Side-chain changes in an antibody Fv directed at glutathione peroxidase

The site considered here on glutathione peroxidase consists mostly of loops, with arginines and lysines set among polar groups and a few aromatic rings. Covering such a surface displaces water, so a binder must offer new partners to the groups it buries while also fitting their shape.

Target sequence: MAIHEHDCRTHRGEPFNLQALKGQVLLIVNVASRCGYTPQLRELERLYGRYRDRGFTVLAFPCNQFARQAPESALDFCAMSSSQYGVTFPIMQKVKVNGSQAHPLFKELKQHAPGVLGTTLIKWNFTKFLVGRDGRVIRRFAPGEGRDVLALALEEALDET

Starting Fv: VH: QVQLQQSGPRLVRPSQTLSLTCAISGDSVSSKTATWSWIRQSPSRGLEWLGRTFPYYPGINDYAVSVKSRITVNPDTSRNQFTLQLNSVTPEDTALYYCARHGGEEIPSAFAYWGQGTLVTVSS VL: QSALTQPASVSGSPGQSITISCTGTSSDVGYDDDVTWYQQHPDKAPKVLLYYVDERASGVSSRFSGSKSGNTASLTISGLQAEDQADYHCSSALNDYHEVFGGGTKLTVL

No affinity measurements underlie this account; the structures and binding outcomes are all predictions. HC and LC mark residues of the binder's heavy and light chains, and numbering runs sequentially along each chain. Each round starts from the best design so far, and only improvements are carried forward.

Round 1 puts asparagine in place of HC Pro108 and isoleucine in place of LC Ala93. The proline, in CDR-H3, rests against target Phe66 and Trp124 and shares a backbone hydrogen bond with target Ala67, while the CDR-L3 alanine grazes target Arg68. Our model estimates that the pair diminishes binding. Asparagine retains the proline's contacts and bonds to the backbone of target Lys123. Isoleucine meets target Arg68, but LC Asp34 stops packing there, and LC Tyr52 loses its bond to target Gln65. These shifts may cost more than the new contacts return.

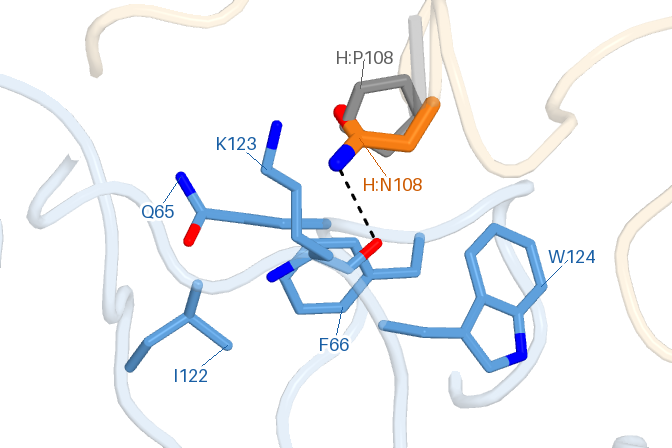
Asparagine (orange) in place of HC Pro108 (gray), with target Phe66, Lys123 and Trp124 in blue. These views use one predicted model apiece and draw its polar contacts as dashes; only those that persist from model to model count as bonds in the text.

Round 2 puts glutamine in place of both HC Tyr56, which contacts target Gly36 from CDR-H2, and HC His102, which contacts target Ala67 and Arg68 from CDR-H3. Per the model, this probably enhances recognition, and both changes are kept. The glutamines still touch target Gly36 and Ala67. Position 102 and HC Ser109 release target Arg68, and HC Thr35 gains a hydrogen bond to the backbone of target Ala67. That loop may now sit more comfortably, though neither change can be credited alone.

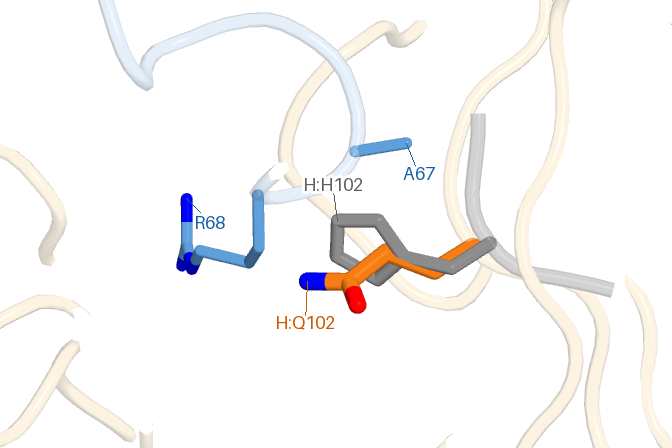
Glutamine in place of HC His102, beside target Ala67 and Arg68.

Round 3 tries arginine in place of LC Tyr52, a CDR-L2 residue that lies against target Gln65 and Asn98 and bonds to the former's backbone. In predicted binding, the variant is about on par with the best design so far, so tyrosine stays. Arginine preserves only the contact with target Asn98, suggesting that the other interactions are dispensable or offset.

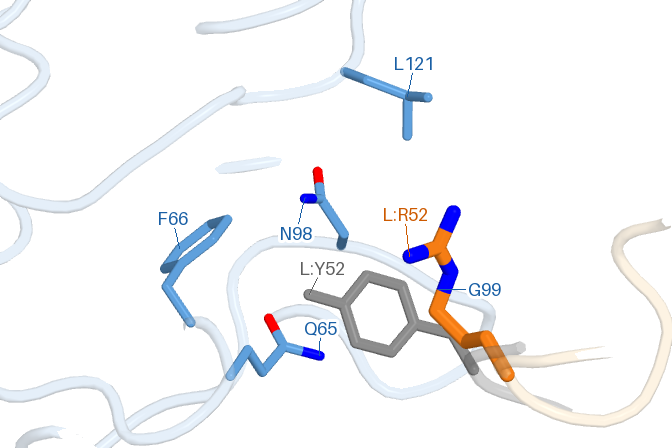
Arginine in place of LC Tyr52, near target Gln65 and Asn98.

Round 4 sets isoleucine in place of HC Pro108, against target Phe66 and Trp124. This variant loses computed affinity. Isoleucine keeps the backbone bond and the contact with target Phe66, but trades target Trp124 for Leu121. A bulkier, branched side chain may alter how CDR-H3 is seated.

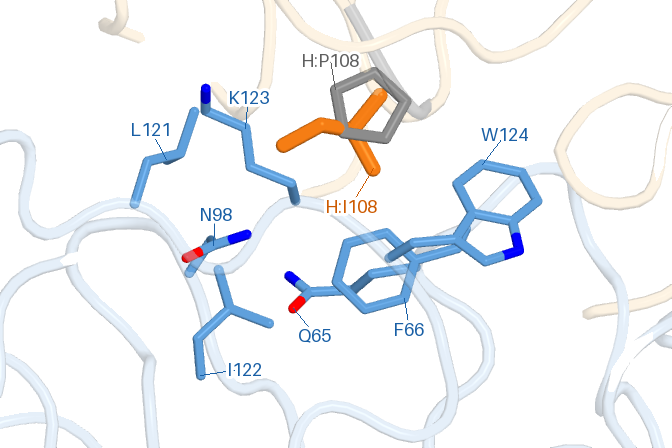
Isoleucine in place of HC Pro108, with target Phe66, Leu121 and Trp124.

Round 5 combines lysine in place of LC Tyr52, the partner of target Gln65 and Asn98, with tyrosine in place of LC Asp96. This CDR-L3 aspartate forms a salt bridge with target Lys94, touches target Pro71 and bonds through its backbone to target Asn64. The model expects binding to fall sharply. It cannot place the binder reliably, so there are no new contacts to interpret. Since position 52 tolerates arginine, loss of the salt bridge is a plausible cause, but the changes are not tested separately.

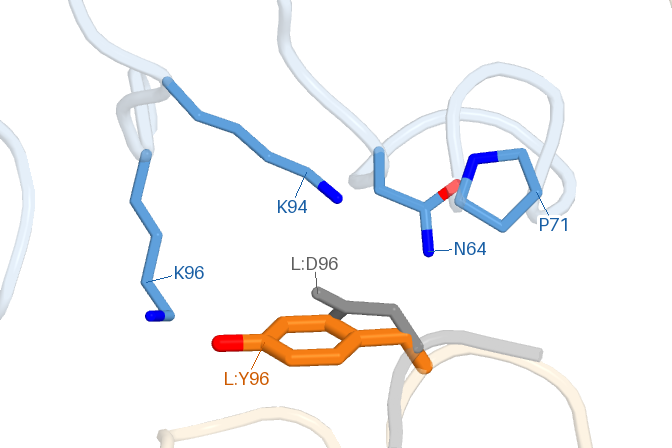
Tyrosine in place of LC Asp96, with target Asn64, Pro71 and Lys94.

Round 6 puts asparagine in place of HC Phe54 and leucine in place of HC Tyr57, both in CDR-H2. The phenylalanine covers target Arg34, Arg68 and Gln69; the tyrosine lies along target Arg34 and Cys35, bonding to the cysteine's backbone. From what the model says, the pair likely diminishes binding greatly. Asparagine makes only a bond to the backbone of target Arg34, and leucine merely leans on that residue. Flat rings pack well against arginine, and removing both probably leaves this patch poorly covered.

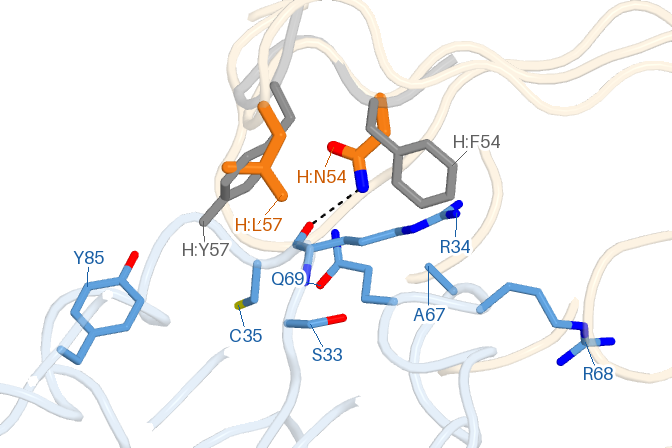
Asparagine in place of HC Phe54 and leucine in place of HC Tyr57, around target Arg34, Cys35 and Arg68.

Round 7 introduces tyrosine in place of HC Glu105, which rests on target Lys123 from CDR-H3. Our model estimates that this boosts binding, and the change is kept. Tyrosine holds that contact and also reaches target Trp124. A ring spanning the lysine's hydrocarbon stem and the indole apparently outweighs a salt bridge lost between LC Asp32 and target Lys96.

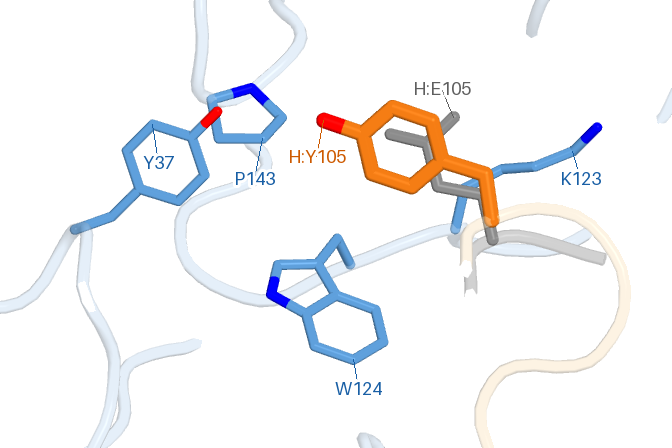
Tyrosine in place of HC Glu105, beside target Lys123 and Trp124.

Round 8 tries aspartate in place of HC Pro108, the partner of target Phe66, Ala67 and Trp124. Per the model, this probably impairs recognition. Aspartate only brushes the target, and both the packing and the backbone bond disappear. A carboxylate is presumably costly to bury beside aromatic rings.

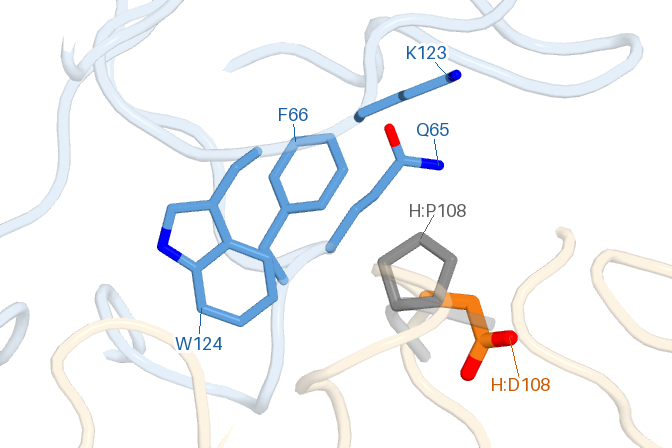
Aspartate in place of HC Pro108, near target Phe66 and Trp124.

Round 9 puts tryptophan in place of HC Thr33, which touches target Trp124 from CDR-H1, and leucine in place of HC Gln102, which touches target Ala67. Predicted binding is inferior to that of the best design so far. Both contacts persist and leucine adds target Arg68, but HC Thr35 stops packing against target Ala67 and Gln69, and HC Phe54 leaves target Arg68. Either new side chain may be displacing its neighbours.

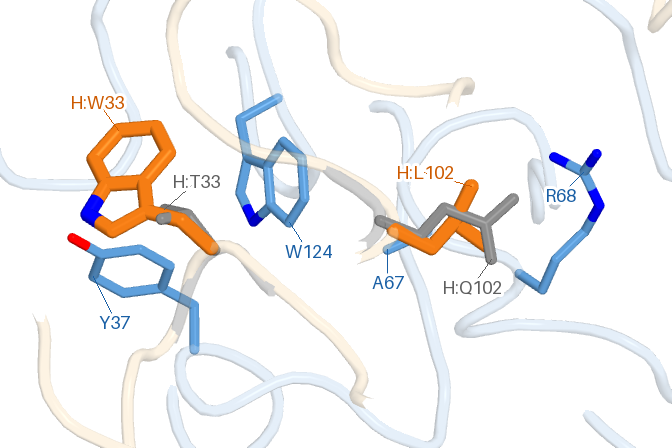
Tryptophan in place of HC Thr33 and leucine in place of HC Gln102, with target Ala67, Arg68 and Trp124.

Round 10 pairs asparagine in place of HC Phe54, which covers target Arg34, Arg68 and Gln69, with histidine in place of HC Gln56, next to target Gly36. The variant loses modelled affinity. Histidine preserves the glycine contact, while asparagine again exchanges broad packing for a bond to the backbone of target Arg34. Together with round 6, this suggests that position 54 needs its ring, though neither round isolates it.

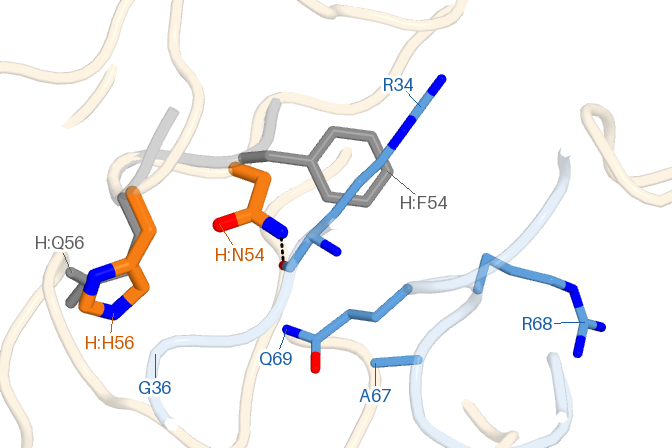
Asparagine in place of HC Phe54 and histidine in place of HC Gln56, with target Arg34, Gly36 and Gln69.

Round 11 puts tyrosine in place of HC Phe54, on the same arginine patch, and glutamate in place of HC Gln102, beside target Ala67. The model expects binding to hold, and neither change is adopted. Both positions retain their packing, and tyrosine adds a hydrogen bond to the backbone of target Arg68. The contacts do not explain why no gain follows.

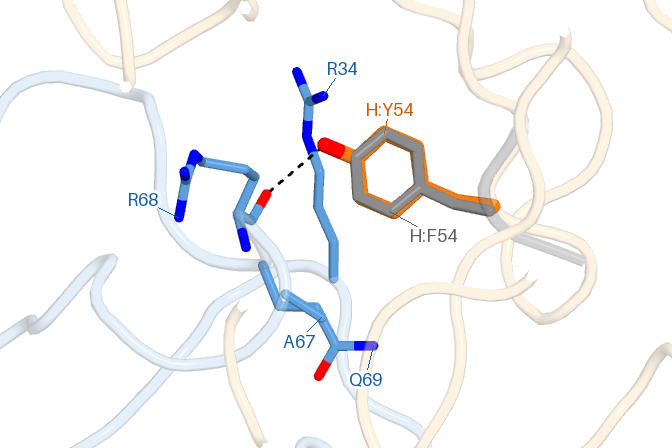
Tyrosine in place of HC Phe54, among target Arg34, Arg68 and Gln69.

Round 12 sets proline in place of HC Tyr105, which spans target Lys123 and Trp124. From what the model says, this likely diminishes binding. Proline scarcely reaches the lysine and misses the tryptophan, supporting the idea that this position benefits from covering both.

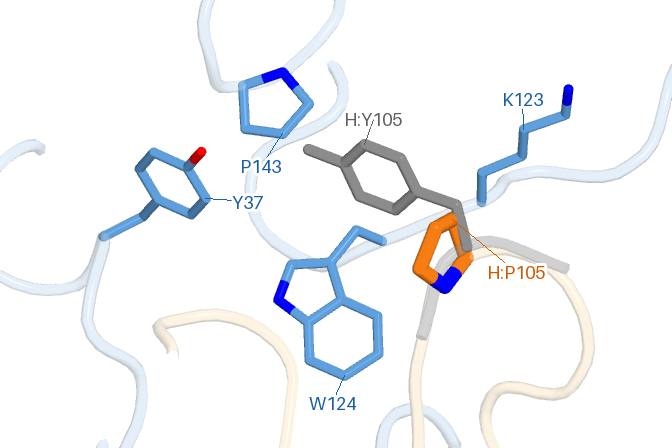
Proline in place of HC Tyr105, with target Lys123 and Trp124.

Round 13 combines tyrosine in place of HC Phe54, over target Arg34, Arg68 and Gln69, with aspartate in place of LC Val53, a CDR-L2 residue lacking any stable target contact. Our model estimates that the pair boosts binding, and both are kept. Tyrosine again adds its bond to the backbone of target Arg68, and aspartate hydrogen-bonds to target Ser100. LC Asp34 and LC Tyr52 gain contact with target Lys96 and Gly99, respectively, while LC Asp33 releases target Gln101. The aspartate may supply the gain, or the glutamate in round 11 may mask a benefit of tyrosine.

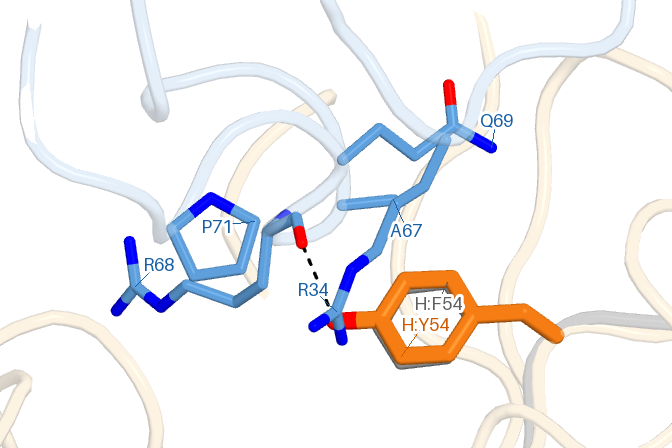
Tyrosine in place of HC Phe54, with target Arg34, Arg68, Gln69 and Pro71.

Round 14 puts histidine in place of HC Tyr57, on target Arg34 and Cys35, and glycine in place of HC Pro108, on target Phe66 and Trp124. Per the model, this probably leaves recognition intact, and the pair is not retained. Histidine reproduces the tyrosine's contacts. Glycine gives up the packing but keeps the backbone bond to target Ala67, while HC Ser109 bonds to target Gln65 and HC Glu106 meets target Lys123. The fit of the loop may therefore matter more than proline's own packing.

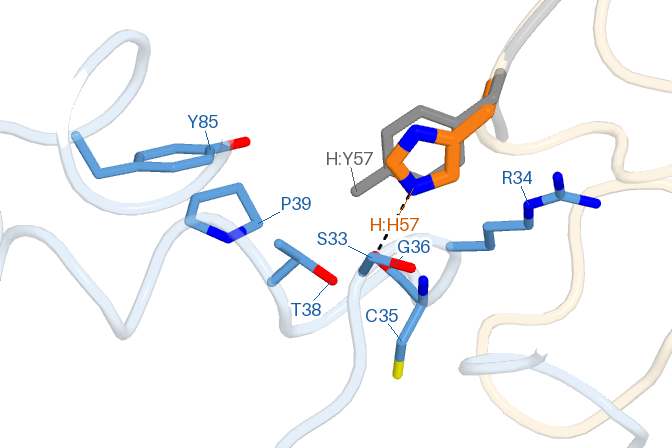
Histidine in place of HC Tyr57, beside target Arg34 and Cys35.

Round 15 tries tyrosine in place of LC Asp32, whose CDR-L1 backbone bonds to target Lys96, and phenylalanine in place of LC Ser92, which grazes target Arg68 from CDR-L3. Predicted binding is roughly level with the best design so far, and neither change is kept. Tyrosine only skims target Lys96 and Gln101, and phenylalanine finds no lasting partner, so the rings probably add little useful contact.

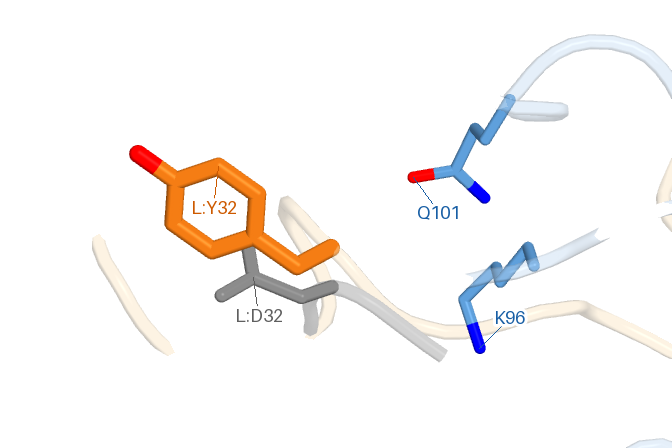
Tyrosine in place of LC Asp32, near target Lys96 and Gln101.

The best design overall comes from round 13 and carries HC Tyr54, Gln56, Gln102 and Tyr105 with LC Asp53. It is predicted to bind far better than the start, with a confidently modelled interface.

Final Fv: VH: QVQLQQSGPRLVRPSQTLSLTCAISGDSVSSKTATWSWIRQSPSRGLEWLGRTYPQYPGINDYAVSVKSRITVNPDTSRNQFTLQLNSVTPEDTALYYCARQGGYEIPSAFAYWGQGTLVTVSS VL: QSALTQPASVSGSPGQSITISCTGTSSDVGYDDDVTWYQQHPDKAPKVLLYYDDERASGVSSRFSGSKSGNTASLTISGLQAEDQADYHCSSALNDYHEVFGGGTKLTVL

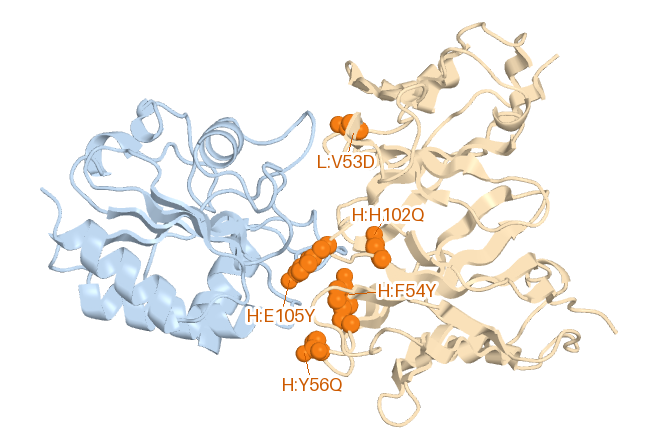
The final complex, with the target pale blue, the binder pale orange and side chains that differ from the start as orange spheres.

The predictions favor rings where the target offers long basic side chains to lie against: tyrosine or phenylalanine at HC 54 and tyrosine or possibly histidine at HC 57 around target Arg34, and tyrosine at HC 105 across target Lys123 and Trp124. They favor glutamines at HC 56 and 102, taken together, and proline at HC 108 with its backbone paired to target Ala67; glycine is tolerated there in the one combination tried. Acidic residues complete the preferred interface, with HC Asp62, LC Glu99 and LC Asp96 bridging to target Arg34, Arg68 and Lys94, respectively, and LC Asp53 bonding to target Ser100.

The predictions argue against stripping the rings from HC 54 and 57, proline at HC 105, and isoleucine, aspartate or perhaps asparagine at HC 108. They also disfavor tryptophan at HC 33 combined with leucine at HC 102, and especially lysine at LC 52 combined with tyrosine at LC 96.